The target is a bacterial RelE/StbE-family mRNA interferase toxin from a type II toxin-antitoxin system.

Target sequence: MEMLQLIDRKAQDILADPYRFKPLRKPLQNKRRVHVGGSFVLIYEINEKEKIVTLVDFDHHDNIYQI

Starting antibody Fv, numbered sequentially along each chain: VH: QVQLQESGPGLVKPSETLSLTCTVSGGSIRGGFNVRGWIRQPPGKGLEWIGSIYLSGSTHYNPSLKSRVTISVDTSKNQFSLKMNSMTAADTAVYYCARNTFFMILGGLFGYSTVFDYWGQGTLVTVSS VL: QSALTQPPSVSGAPGQRVAISCTGSSANIKGEGVIHWYQQLPRTAPKLLIYGNSTRASGVPDRFSGSQSGTSASLVITGLQPEDEADYFCQSFDQSTYLTVFGTGTKVTVL

In silico complex, binder last:
Amino acid sequence: MEMLQLIDRKAQDILADPYRFKPLRKPLQNKRRVHVGGSFVLIYEINEKEKIVTLVDFDHHDNIYQI
Amino acid sequence: QVQLQESGPGLVKPSETLSLTCTVSGGSIRGGFNVRGWIRQPPGKGLEWIGSIYLSGSTHYNPSLKSRVTISVDTSKNQFSLKMNSMTAADTAVYYCARNTFFMILGGLFGYSTVFDYWGQGTLVTVSS
Amino acid sequence: QSALTQPPSVSGAPGQRVAISCTGSSANIKGEGVIHWYQQLPRTAPKLLIYGNSTRASGVPDRFSGSQSGTSASLVITGLQPEDEADYFCQSFDQSTYLTVFGTGTKVTVL
């Protein structure tokens, strides 16, 4: 419940502007990161051809590694 | 790449508890956004979602099974597990573990949806006296 | 009690077109009407085929296509091949309850 609620709120921000949040460093610049709830990071990926955003990773910032 | 494998007994007596484990390899169970799920398929029948466990530890279960199902995660062993109490012959099925991926469709006003993008090979569980 | 109803079977000759419907209540497919499709070859685990109504998973041939309208979704196979003989399942997710529902399943037979 709590995790999904945080993700749901942030997903609305991403849907409104998928390019709003910072891309990862090369060679992972096709992925973007956004902080959620202060301590967590959501990683997502935009596929413009298919018109989708995939939510690829979500964890505490201490546990997130480059994908 | 991420791989999932089910393990546990293939035979369970009526009224006993089924205990299955899914081991994740090729990546960490903590390293994914993806939710972990259990699905079953009685022989010759369709797929039935049993339940899912989220990164936070939150669980959601099929309402028809909720009273007898517990899903848990052990990040130190890179595993998640299914317990199902009070097994009957109707519970004979192939049991799959799976990983979800979440996504949104651009240009819509929709929230998100989820799919099972990685599946284990499945393990047959027979409930027989 | 939400359910996704599929025809039990469809059949076609090689090269023909077959279509599989997936029909739910307005609660299952309304507004958020996002349907996913899985292919299950004999004695194997299901494999994701189409997600987000119409997006093909990696490696899926373009003879598979999906669409959604109202409370119904459709998977279409054109140029039917013998290897397409399998069971096909649709699936939905309800983000208000976090519940997952699979369709009743359709066996495709290649004649």

All structures and outcomes here are predictions, and none has been checked by experiment.

The first candidate combines heavy-chain Tyr54Leu and His60Tyr, and it outperforms the starting design in silico. Both positions are in CDR-H2. Position 54 shifts from target Leu4 to Met3, while the new Tyr60 packs against Leu4, which the histidine only grazed. Fuller coverage of this hydrophobic patch may explain the gain, and the pair becomes the baseline.

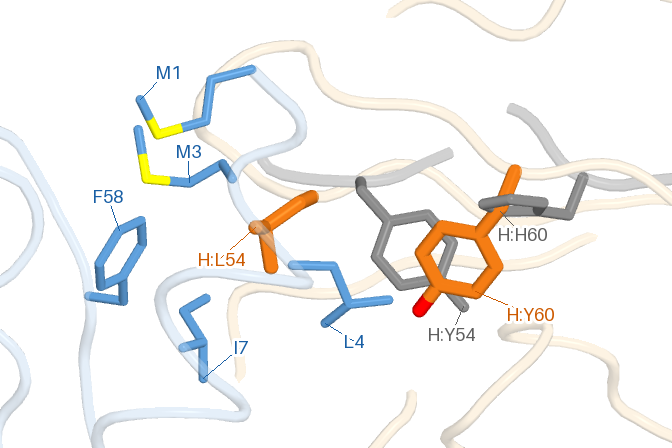
Heavy-chain Tyr54Leu and His60Tyr near target Met1, Met3 and Leu4, with old side chains gray, new ones orange and target residues blue. Throughout, dashed lines are the polar contacts of just the one model drawn; the description keeps to bonds found in a majority of the models.

With heavy-chain Leu106Val in CDR-H3, predicted affinity decreases. The backbone hydrogen bond and packing with target Lys51 survive, but packing against Pro18 and Val53 is lost. Valine is probably too short to fill the site, so leucine stays.

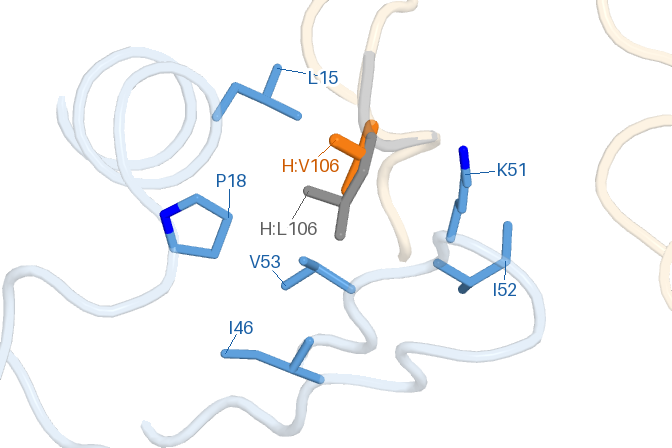
Heavy-chain Leu106Val beside target Pro18, Lys51 and Val53.

A candidate carrying heavy-chain Arg30Lys, Gly31Phe, Ser56Leu and Leu106Asp ranks far lower and is dropped. No reliable pose emerges, so there are no new contacts to compare. In the baseline, Arg30 forms a salt bridge with target Asp59, positions 31 and 56 make little contact, and Leu106 lies against target Pro18 and Val53. A carboxylate in that nonpolar site is a plausible cause, although any of the substitutions could contribute.

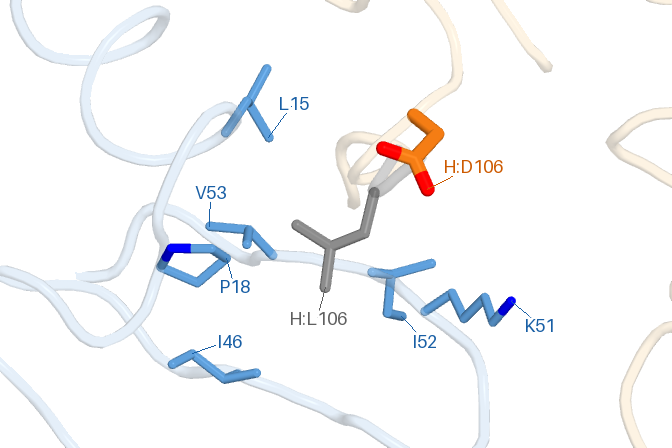
Heavy-chain Leu106Asp with target Pro18, Lys51 and Val53.

Heavy-chain Ser58Asp and Phe103Ile together are expected to help. In CDR-H2, Ser58 only brushed target Met3, whereas Asp58 hydrogen-bonds to the backbone from Met1 through Leu4. Aspartate suits the exposed NH groups at the start of a helix, so it may act as a cap. In CDR-H3, Ile103 keeps the contact with target Ile52 and adds Thr54. The two effects cannot be separated, and both substitutions join the baseline.

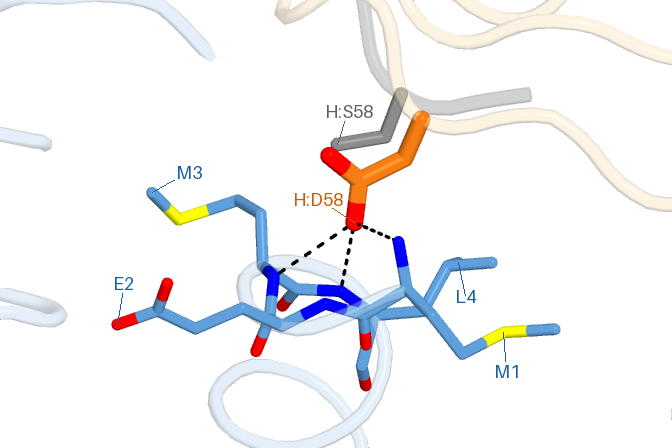
Heavy-chain Ser58Asp beside target Met1, Glu2, Met3 and Leu4.

Heavy-chain Ile105Val leaves the ranking about where it was. Either side chain only skims target Leu15, Lys51 and Ile52, so the missing carbon seems to matter little. The baseline keeps isoleucine.

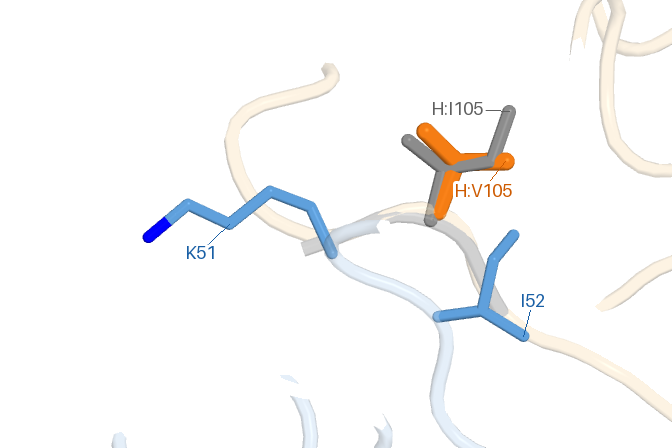
Heavy-chain Ile105Val near target Lys51 and Ile52.

With heavy-chain Leu54Phe, predicted affinity increases. Leucine in the current baseline rests against target Leu4 alone, while phenylalanine reaches Met3, Leu4, Ile7 and Phe58. The larger nonpolar ring appears to fill the space between the target's helix and strand. Nearby, heavy-chain Thr59 gains a backbone hydrogen bond with target Met1, although heavy-chain Asp58 loses its bond to target Leu4. Phe54 is carried forward.

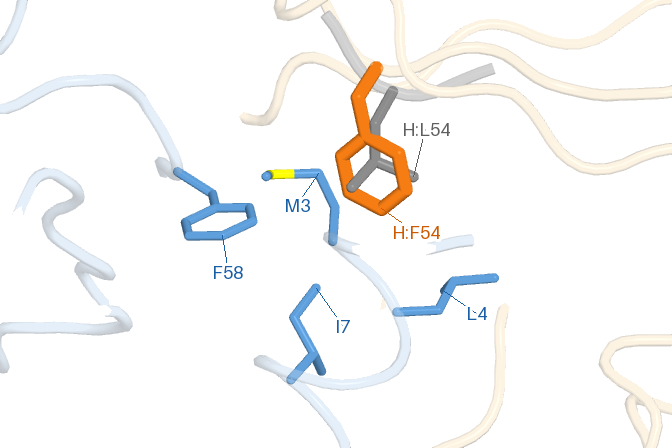
Heavy-chain Leu54Phe among target Met3, Leu4, Ile7 and Phe58.

Pairing heavy-chain Gly31Arg with Met104Ile makes no clear difference by the score. Position 31 in CDR-H1 has no lasting contact either way. In CDR-H3, Ile104 retains methionine's packing against target Ala11, Ile14, Leu15 and Val53, and the backbone bond to Val53, but gives up Leu55. The baseline is unchanged.

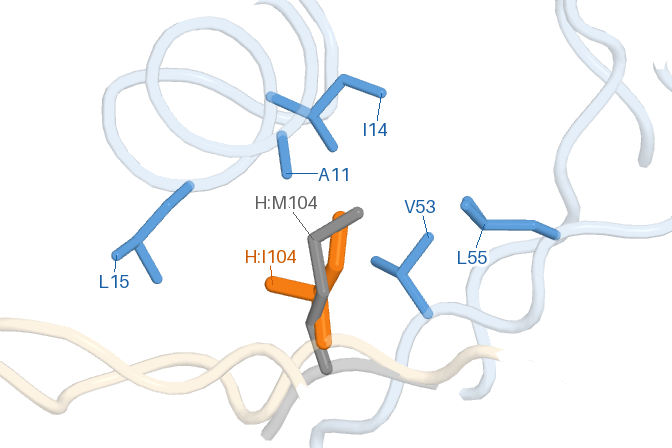
Heavy-chain Met104Ile with target Ala11, Ile14, Leu15, Val53 and Leu55.

Heavy-chain Met104Ile alone also ranks level with the baseline and is not adopted. Its contact with target Leu55 again disappears, as do the tyrosine hydrogen bonds to target Asp8, while its loop neighbours gain packing on target Ile52 and Leu15. This site apparently accepts either hydrophobic side chain.

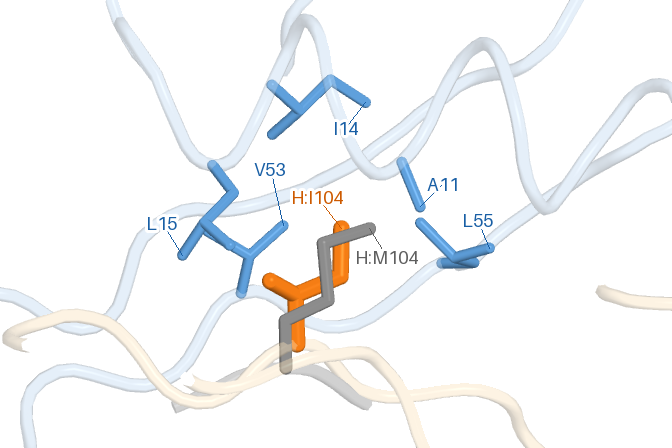
Heavy-chain Met104Ile on its own, near target Ala11, Ile14, Leu15 and Val53.

The candidate with heavy-chain Gly32Val and light-chain Tyr98Arg underperforms in silico and is set aside. Tyr98 in CDR-L3 covered target Met1, Leu4 and Asp8 and hydrogen-bonded to Asp8. Arginine keeps Leu4 and forms a salt bridge with Asp8, but loses Met1. Val32 gains contact with target Phe58, while heavy-chain Phe54 loses target Met3 and Ile7, and heavy-chain Phe33 loses its backbone bond to target Val56. These losses may outweigh the new salt bridge, though neither substitution can be blamed alone.

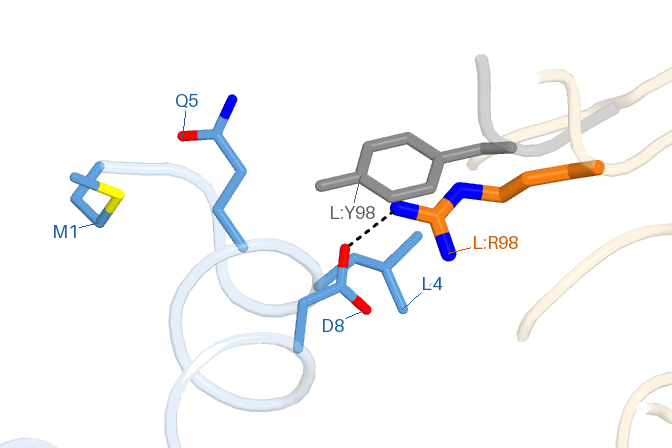
Light-chain Tyr98Arg near target Met1, Leu4, Gln5 and Asp8.

Heavy-chain Phe33Ala, Met104Ile, Ile105Val and Tyr112Leu give a candidate that is superior by the score. Phe33 spanned target Leu55 through Phe58, whereas alanine touches only Leu55. Its CDR-H1 neighbours gain polar contacts, however: Arg30 adds a salt bridge to target Asp57, and Asn34 bonds to the backbone of target Phe58. Removing the ring may let the loop settle against that strand.

In CDR-H3, Ile104 keeps most of methionine's contacts and Val105 packs against target Ile52. Leu112 holds target Ile7, Asp8 and Ala11, but lacks tyrosine's contact with Leu4 and hydrogen bond to Asp8. The credit belongs to the whole set, which becomes the baseline.

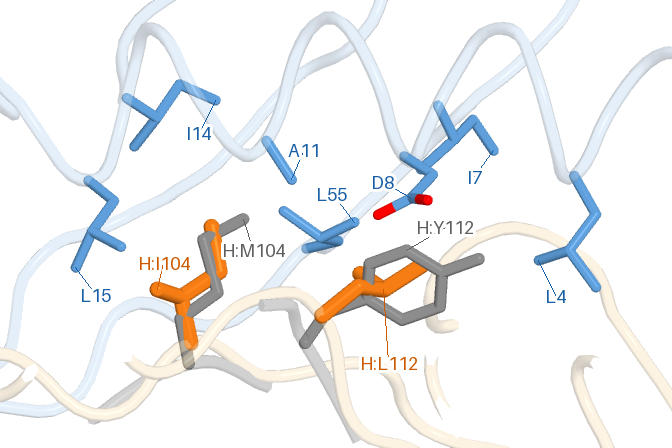
Heavy-chain Met104Ile and Tyr112Leu along target Ile7, Asp8, Ala11, Ile14 and Leu15.

Predicted affinity holds roughly steady with heavy-chain Phe54Pro, Tyr60Leu, Gly108Ala and Phe110Ile. Leu60 preserves packing against target Met1 and Leu4, and positions 108 and 110 are peripheral before and after. Pro54 loses all of the ring's stable contacts, so the contacts do not explain the even result. None of these substitutions is kept.

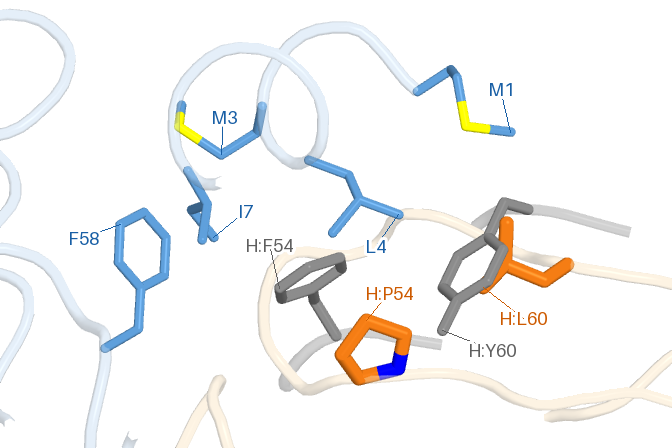
Heavy-chain Phe54Pro and Tyr60Leu with target Met1, Met3, Leu4, Ile7 and Phe58.

Light-chain Thr55Val in CDR-L2 is expected neither to help nor to hurt. It stays against target Glu50, trading a hydrogen bond there for packing on Ile52. The effects may cancel, and threonine remains.

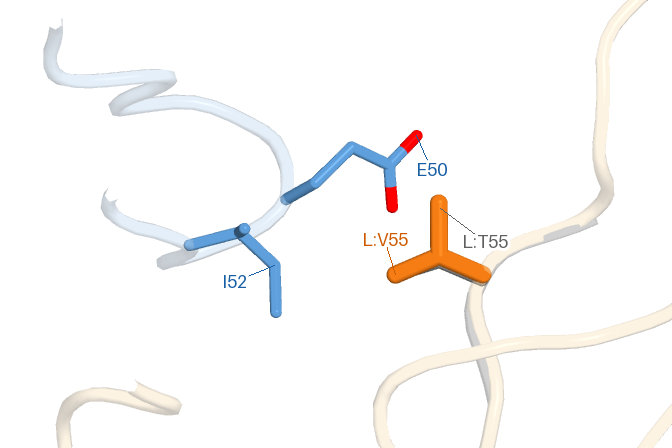
Light-chain Thr55Val beside target Glu50 and Ile52.

Heavy-chain Gly31Arg by itself ranks about the same and is left out. Glycine was in faint contact with target Val56, and arginine finds no consistent partner. Heavy-chain Arg30 loses its salt bridge to target Asp57 at no evident cost.

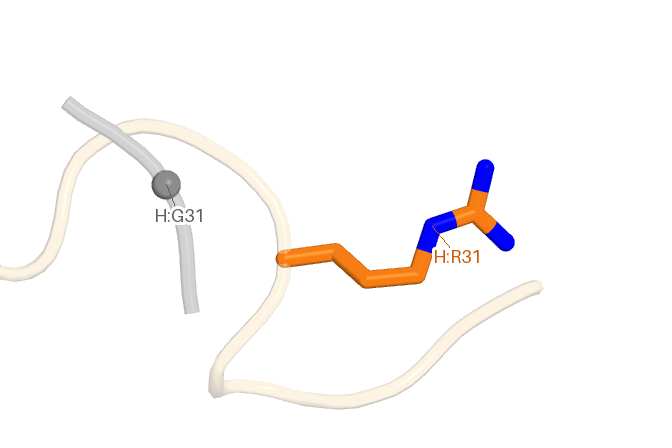
Heavy-chain Gly31Arg, with the old binder laid onto the new pose and no target residue close enough to draw.

Light-chain Asn28Asp performs much like the baseline in silico. Neither residue at this CDR-L1 position engages the target steadily, which probably explains why the added charge has little effect. Asparagine stays.

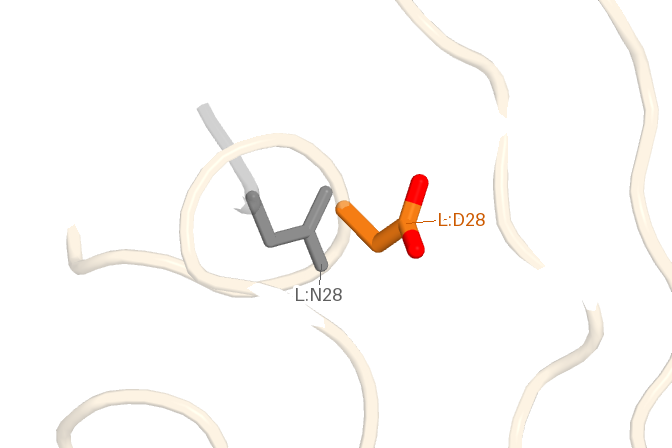
Light-chain Asn28Asp, with no target residue close enough to draw.

With heavy-chain Tyr60Lys, Phe102Leu, Leu106Glu and Phe110Val, predicted affinity decreases sharply. Lys60 exchanges packing on target Met1 and Leu4 for a salt bridge with Glu2, which now also lies close to the like-charged heavy-chain Asp58. Leu102 keeps its backbone bond to target Leu55 but loses Leu4. Glu106 loses target Leu15 and puts a charge beside Pro18 and Val53, while position 110 stays marginal. Replacing hydrophobic packing with charge is a likely cause, though no substitution is isolated, and the candidate is discarded.

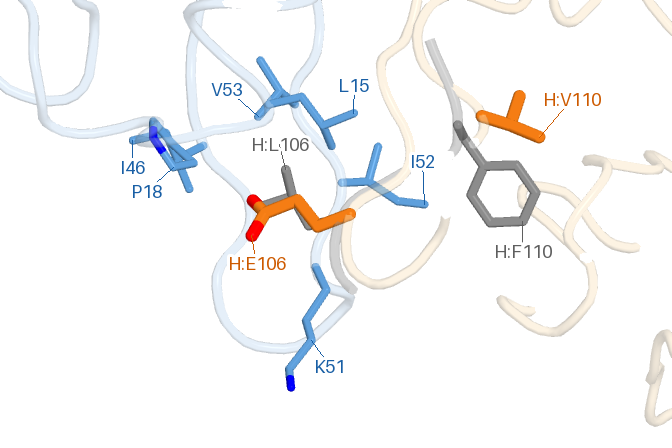
Heavy-chain Leu106Glu and Phe110Val near target Leu15, Pro18, Lys51 and Val53.

The best design overall carries heavy-chain Phe33Ala, Tyr54Phe, Ser58Asp, His60Tyr, Phe103Ile, Met104Ile, Ile105Val and Tyr112Leu, with the light chain unchanged. It ranks far higher than the start, and its interface is predicted with confidence.

Final sequence: VH: QVQLQESGPGLVKPSETLSLTCTVSGGSIRGGANVRGWIRQPPGKGLEWIGSIFLSGDTYYNPSLKSRVTISVDTSKNQFSLKMNSMTAADTAVYYCARNTFIIVLGGLFGLSTVFDYWGQGTLVTVSS VL: QSALTQPPSVSGAPGQRVAISCTGSSANIKGEGVIHWYQQLPRTAPKLLIYGNSTRASGVPDRFSGSQSGTSASLVITGLQPEDEADYFCQSFDQSTYLTVFGTGTKVTVL

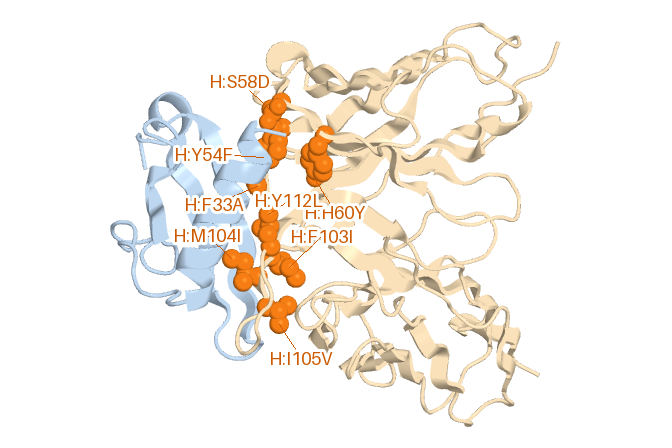
The whole final complex, with the target pale blue, the binder pale orange and side chains that differ from the start as orange spheres.

For this target, the predictions favor a CDR-H3 that pairs with the strand at target Lys51, Val53 and Leu55 through the backbone of heavy-chain positions 106, 104 and 102. The favored side chains there are hydrophobic: leucine at 106 to reach target Pro18, methionine or isoleucine at 104, and the retained phenylalanine at 102.

At the target's N-terminal helix, they favor heavy-chain Asp58 facing the backbone, with nonpolar cover from heavy-chain Phe54, Tyr60 and Leu112 and light-chain Tyr98. Phenylalanine outranks leucine at 54, although a combination containing Pro54 and Leu60 is tolerated. Near target Asp57 to Asp59, the preferred design pairs polar heavy-chain Arg30 and Asn34 with a small residue at 33.

The predictions argue against shortening heavy-chain Leu106 to valine. Judging from combined substitutions, it is also best to avoid charges at heavy-chain 106 and 60 and light-chain 98, even where a salt bridge can form.